Q: The target is a RelE/ParE family toxin from a type II toxin-antitoxin system of Gammaproteobacteria: MTRSDEYMNSLKAKLWQLLRQPKTGKARPELSPDIYSASVTSHIIFYRIHQKELQVIRILHARQDVTRHL

The starting binder is a nanobody: QVQLVETGGGLVQAGGSLRLSCVASGGTLSLIMVGWFRQAPGKERDFVAGINVDDGITYYQDSVKGRFTISRDNAKNTVYLQMNSLKPEDTAVYYCKAVFRVPGGGIELIPVWGRGTLVTVSS

The predicted pose of the binder on its target:
């Protein structure tokens, strides 16, 4: 299994977790009142919850400047 | 263009079975995950079951393990939810949800809901 395959498996598992319980991510009110984040290995999923819908905004490497990419 | 169509809902007696189908079409997008959720009256949508398209790994809510089976037809963009030993508490609108990936080097994902199909389980 390659590093990319391991990352994708971890990403999918985390997404299933968030789809089940969207509010288990970290609230990010400094970015927007409806934005959350969740860590997956060295990456962070940024998403919002709107009317029971989870919308993935972006997946960034943990060291990227969030304000430039959101 | 992205489309999700659920079929297979209906009225069934407790102890009976139904099979739901979700046909997912993403155009140029790659389908990576498909799941079923349900919403009973007055409740939020709850996860039921999910499947990864590439490796076939499945996930189940505890209350449906052993009764429901999610599967995918490898030759089609169709995901099934086989529901056995149905109970009145399984009554809900069942929604298919798909996650698509945009082709390319990035990780851009597009989640999409279907319109839902009603399952009514009578005692």
């Amino acid at each position: 299994m390659t590093r990319s395959d391991e990352y994708m498996n971890s990403l999918k598992a985390k997404l299933w977790q968030l789809l089940r319980q969207p509010k288990t991510g970290k609230a990010r009110p400094e970015l927007s009142p409806d934005i959350y984040s969740a860590s997956v290995t060295s990456h962070i999923i940024f998403y919002r919850i709107h009317q029971k819908e989870l919308q993935v905004i972006r997946i960034l490497h943990a060291r990227q400047d969030v304000t430039r990419h959101l | 263009q992205v489309q999700l169509v659920e079929t297979g809902g209906g009225l069934v007696q407790a102890g009976g079975s139904l099979r739901l189908s979700c046909v997912a079409s993403g155009g140029t997008l790659s389908l990576i995950m498909v799941g079923w959720f349900r919403q009973a009256p007055g409740k939020e949508r709850d996860f039921v079951a999910g499947i990864n398209v590439d490796d076939g790994i499945t996930y189940y809510q505890d209350s449906v393990k052993g009764r429901f089976t999610i599967s995918r037809d490898n030759a089609k963009n169709t995901v099934y939810l086989q529901m056995n030993s149905l109970k009145p508490e399984d009554t809900a609108v069942y929604y298919c949800k798909a996650v698509f990936r945009v082709p390319g080097g990035g990780i851009e994902l597009i989640p999409v809901w279907g319109r839902g199909t009603l399952v009514t389980v009578s005692s």

What is the site like?

A: With each chain numbered sequentially, without an antibody scheme, the target offers helical residues from Y7 to R20, including K12, L15, W16 and L19. Strand residues H43, E53, L54, V56 and I59 and loop residue K52 complete the site. All structures and binding effects here are computed estimates that experiments would have to confirm.

Q: Call the best design so far the parent. Is a mutant with M33A in CDR1 and I107L in CDR3 predicted to bind less well than the starting parent?

A: The parent has no reliable pose, so its contacts are unknown. Yes, the prediction is weaker binding. The mutant cannot be placed reliably either, leaving the loss unexplained.

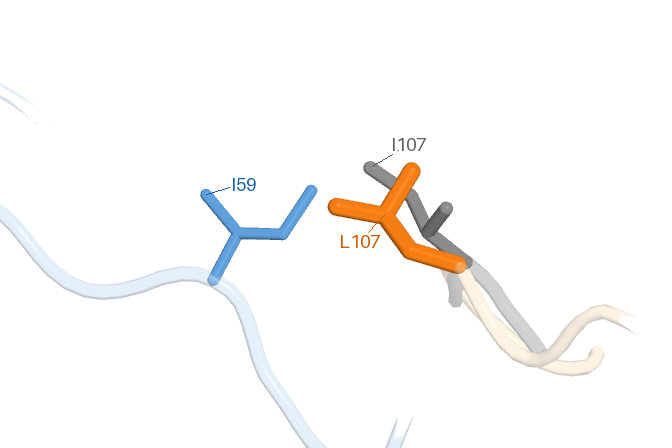
Binder change I107L is shown by target I59, with the old binder laid onto the new pose, the old side chain gray, the new one orange and target residues blue. Only one of the repeated predictions is pictured each time, with dashes for its possible hydrogen bonds; the discussion ignores those that don't recur across predictions.

Q: Would G50A with D54N, both in CDR2, be preferred over the parent?

A: No, the parent is predicted to bind better. Neither design has a dependable pose to suggest why.

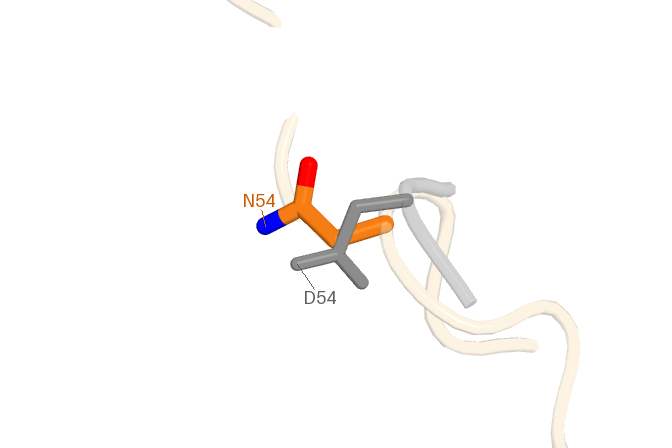
Binder change D54N is shown with the old binder laid onto the new pose and no target residue near enough to draw.

Q: Would M33Y in CDR1 with G50S in CDR2 be expected to raise or lower binding?

A: Lower it, by prediction. Placement remains too uncertain to blame either change.

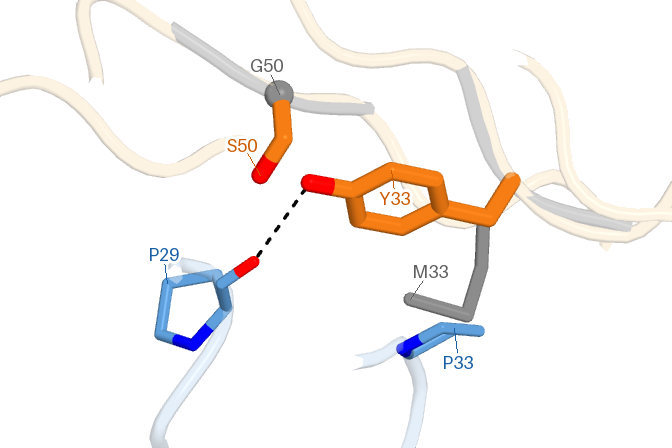
Binder changes M33Y and G50S appear with target P29 and P33, the old binder laid onto the new pose.

Q: Is the G35M mutant, which adds a long side chain in CDR1, predicted to bind less well?

A: Yes, it is expected to, again without trustworthy contacts to explain it. The starting design stays the parent.

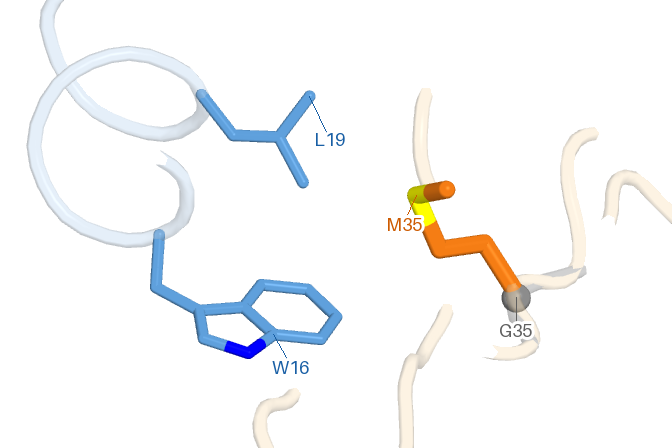
Binder change G35M appears with target W16 and L19, the old binder laid onto the new pose.

Q: Would P111V in CDR3 be preferred?

A: The proline has no assignable contacts. Yes, the mutant is predicted to bind far better and becomes the parent. It takes a defined pose, with V111 against target L19, L54 and Q55 and a backbone-to-backbone hydrogen bond to Q55. Proline lacks a backbone NH, while valine has one and suits extended chains, so the change probably lets CDR3 pair with the target's strand.

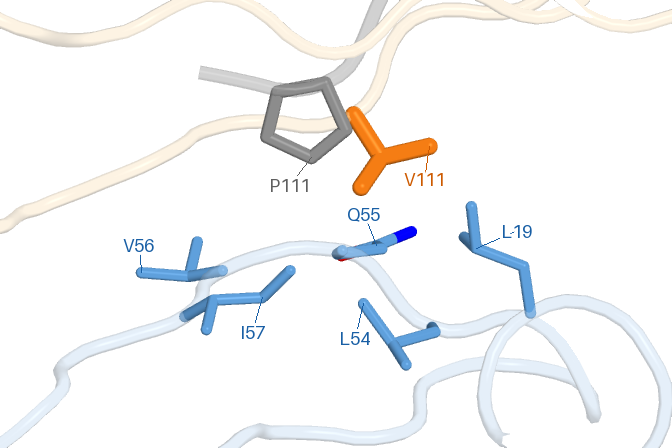
Binder change P111V appears with target L19, L54, Q55, V56 and I57.

Q: Relative to this parent, would G50N be expected to raise or lower binding?

A: G50 only grazes target W16. The change is predicted to lower binding sharply. The defined pose is lost, perhaps because there is little room for a side chain beside the tryptophan.

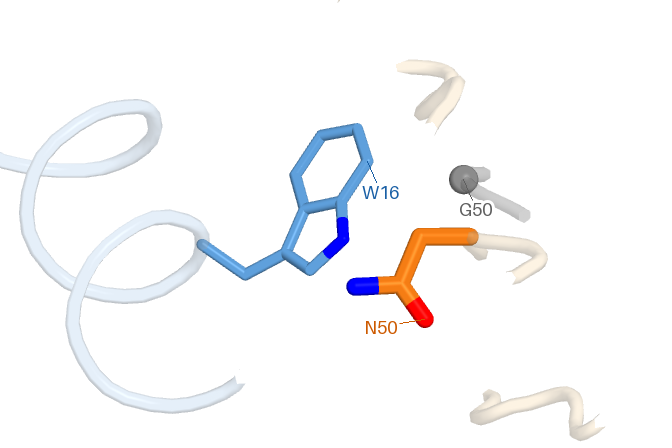
Binder change G50N appears with target W16.

Q: Is the mutant with Y59N in CDR2 expected to bind less well?

A: Y59 rests against target W16. No, predicted binding is about the same, and the parent stays. N59 only brushes W16, suggesting that this aromatic contact contributes little.

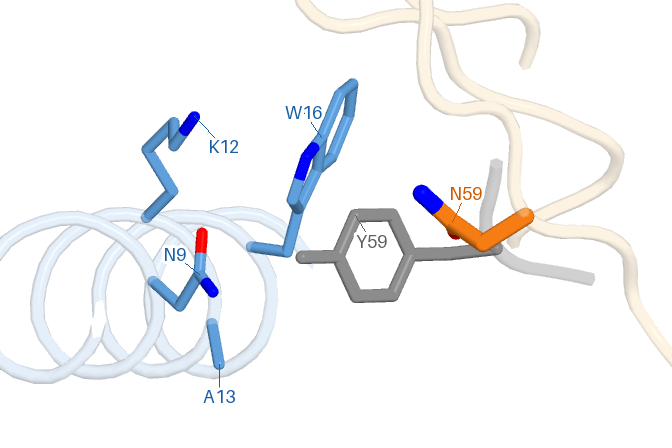
Binder change Y59N appears with target N9, K12, A13 and W16.

Q: Would M33L in CDR1 with K97R in CDR3 be preferred?

A: M33 lies against target L15 and W16, and K97 forms a salt bridge with target E53. Yes, the mutant is predicted to bind better, and both changes carry forward. L33 keeps those contacts and adds target K12. R97 keeps the bridge and hydrogen-bonds to the backbone of target L19 and L54, while binder R45 loses its own bridge to E53. Leucine may fit the helix more snugly, and arginine offers more hydrogen-bond donors, but their contributions cannot be separated.

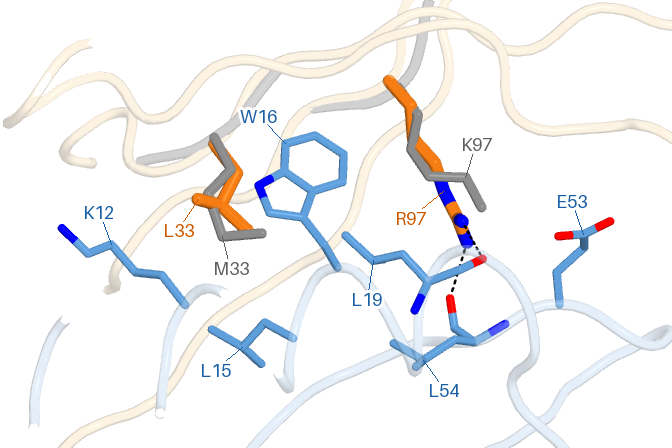
Binder changes M33L and K97R appear with target K12, L15, W16, L19, E53 and L54.

Q: Would L33M, I57T, I107L and E108S together be predicted to raise or lower binding?

A: L33 touches target K12, L15 and W16, while binder I57 in CDR2 has no lasting contact. In CDR3, I107 meets target I59 through packing and a backbone hydrogen bond, and E108 leans on target R58. The changes are expected to lower binding, so the parent stays. M33 keeps the same partners and T57 remains unengaged, but L107 loses the hydrogen bond and S108 only skims target I57. A looser CDR3 could be responsible, though no change is isolated.

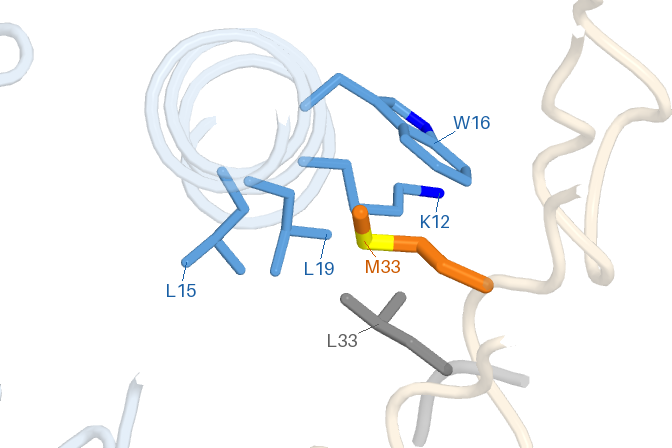
Binder change L33M appears with target K12, L15, W16 and L19.

Q: Is the mutant with L33N alone predicted to bind less well?

A: It replaces the leucine lying against target K12, L15 and W16. Yes, far less well in the prediction, with no reliable pose. Asparagine is close to leucine in size but polar, so this patch probably needs a hydrophobic partner.

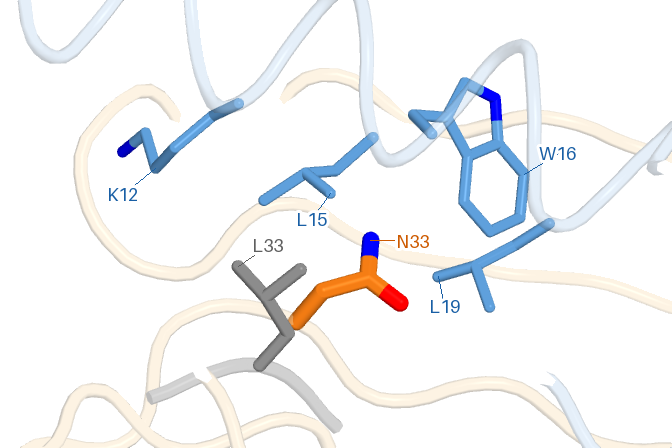
Binder change L33N appears with target K12, L15, W16 and L19.

Q: Would L33F and G35D in CDR1, with I51T and D54Q in CDR2, be preferred?

A: L33 sits on that same patch, G35 and I51 graze target W16, and D54 packs against target K12 and forms a salt bridge with it. No, the parent is predicted to bind far better. The mutant has no settled pose. Crowding, a charge beside W16 and the lost bridge are all possible causes.

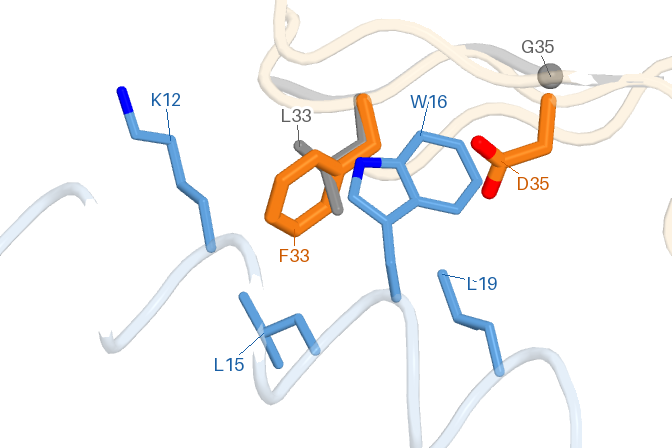
Binder changes L33F and G35D appear with target K12, L15, W16 and L19, the mutant laid onto the parent's pose.

Q: Would G50I be expected to raise or lower binding?

A: The glycine still makes only glancing contact with target W16. Predicted binding falls steeply, and the pose becomes uncertain. Polar asparagine and hydrophobic isoleucine both fare badly here, which points to a need for glycine's small size or backbone freedom.

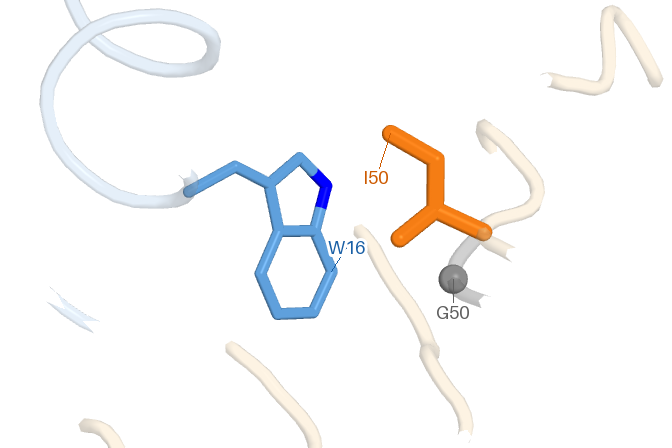
Binder change G50I appears with target W16.

Q: Is the mutant with L33M, R97K, I110L and V111I expected to bind less well?

A: L33 contacts the target helix, and R97 bonds to target E53 and the backbone of L19 and L54. I110 in CDR3 has no steady partner, while V111 now touches target L19, L54 and I57. Yes, weaker binding is predicted. M33 keeps its partners and L110 gains none. K97 retains only the salt bridge, and I111 only target I57, although binder R45 regains its bridge to E53. The lost hydrogen bonds and packing plausibly outweigh that bridge.

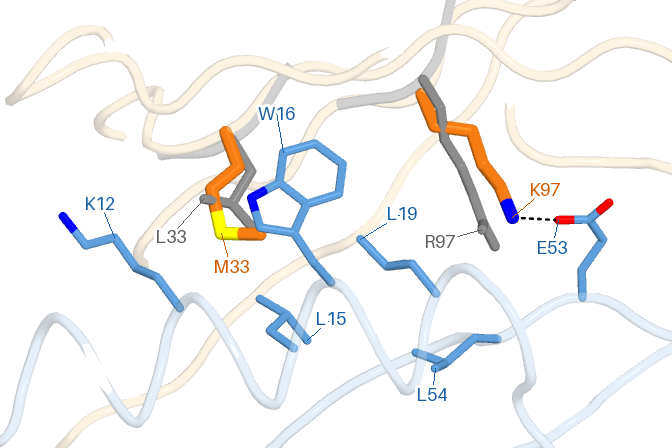
Binder changes L33M and R97K appear with target K12, L15, W16, L19, E53 and L54.

Q: Would V34Y in CDR1 with R97Y be preferred?

A: V34 scarcely reaches target W16, and R97 makes the polar contacts just described. No, the parent is expected to bind far better. The mutant cannot be placed with confidence. Tyrosine cannot reproduce arginine's charge and bonding, and either ring might crowd its surroundings, so either change could be responsible.

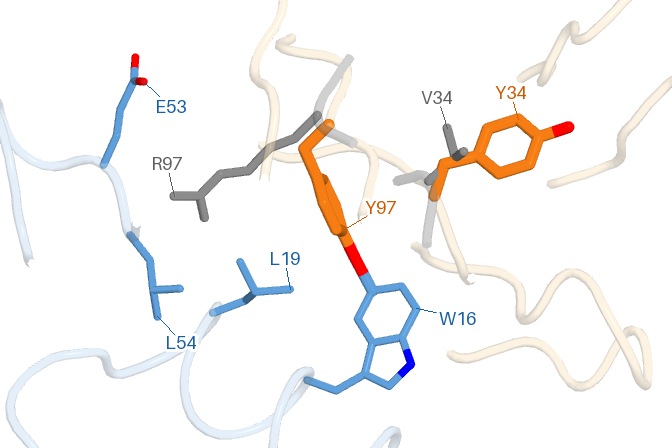
Binder changes R97Y and V34Y appear with target W16, L19, E53 and L54.

Q: Would I107H be expected to raise or lower binding?

A: I107 packs against target I59 and shares a backbone hydrogen bond with it. Neither; predicted binding is about unchanged, and the parent stays. H107 preserves both interactions, which apparently do not require isoleucine. Elsewhere, binder R97 trades its E53 bridge for packing against target L19, and binder W113 loses contact with E53.

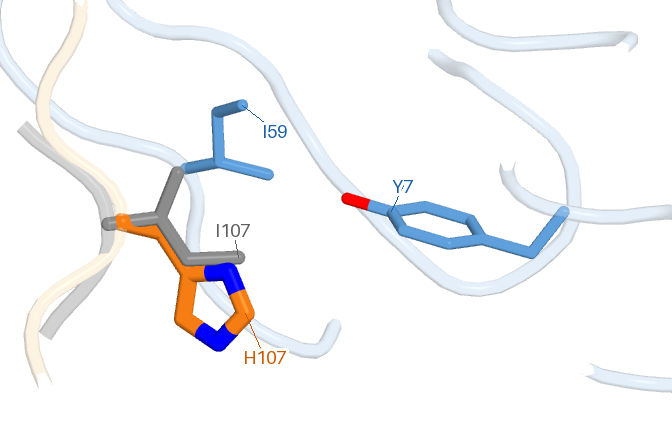
Binder change I107H appears with target Y7 and I59.

Q: Is the mutant with L29S and I32F in CDR1, plus G105P and I107R in CDR3, predicted to bind less well?

A: Of the old residues, only I107 steadily engages the target, at I59. No, the mutant is predicted to bind better, and all four changes are kept. F32 lies against target M8, L11, K12 and L15. R107 touches target H43 and I59 without the backbone hydrogen bond, while S29 and P105 make no lasting contact. Binder R97 again swaps its E53 bridge for packing against target L19, which V111 no longer packs against. The phenyl ring's coverage of the helix is a plausible source of the gain, but no mutant isolates it.

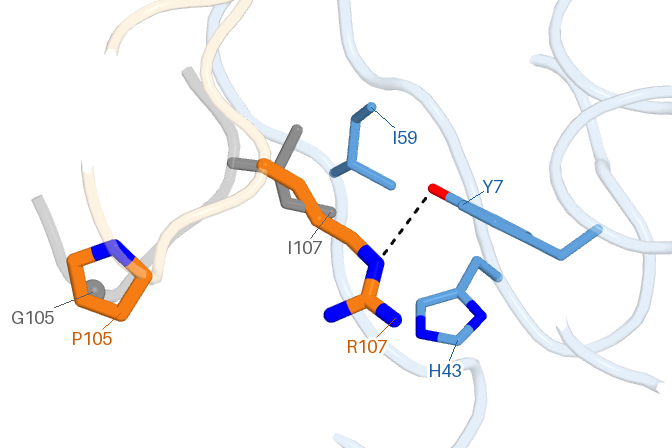
Binder changes I107R and G105P appear with target Y7, H43 and I59.

Q: Which design is best overall?

A: That mutant, carrying L29S, I32F, M33L, K97R, G105P, I107R and P111V. It is predicted to bind far better than the start, with moderate confidence in the modelled interface. Its sequence is: QVQLVETGGGLVQAGGSLRLSCVASGGTSSLFLVGWFRQAPGKERDFVAGINVDDGITYYQDSVKGRFTISRDNAKNTVYLQMNSLKPEDTAVYYCRAVFRVPGPGRELIVVWGRGTLVTVSS

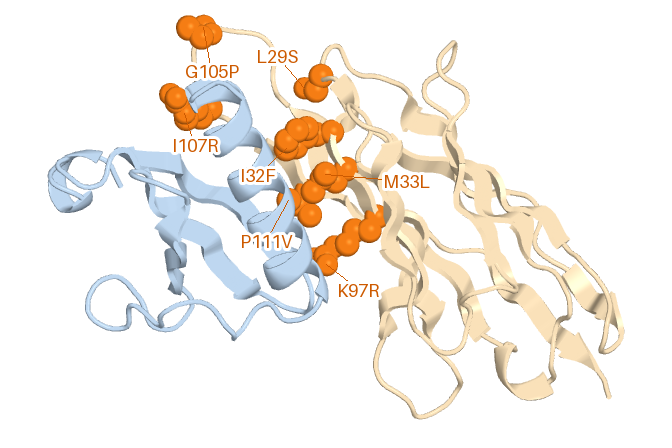
The whole final complex shows the target in pale blue and the binder in pale orange, with side chains that differ from the start as orange spheres.

Q: What does this target want from a binder?

A: The predictions favor hydrophobic cover for its helix. Binder F32 and L33 span target M8 to W16, framework F47 meets W16 and R20, and F37 and V99 meet L19. Around them, binder D54 and D55 form salt bridges with target K12, and N52 hydrogen-bonds to W16.

Along the target's strands, they favor valine over proline at binder position 111, the clearest single gain. Binder L109 packs against target L15, V56 and I59, and W113 bonds to the backbone of target K52. Arginine at binder position 97 appears useful for reaching the backbone of target L19, while its E53 bridge seems dispensable. Binder position 59 tolerates asparagine, and 107 accepts polar side chains that still reach target I59.

They disfavor replacing binder G50 or putting polar asparagine at 33. More tentatively, they argue for keeping G35 and against tyrosines at 34 and 97 together.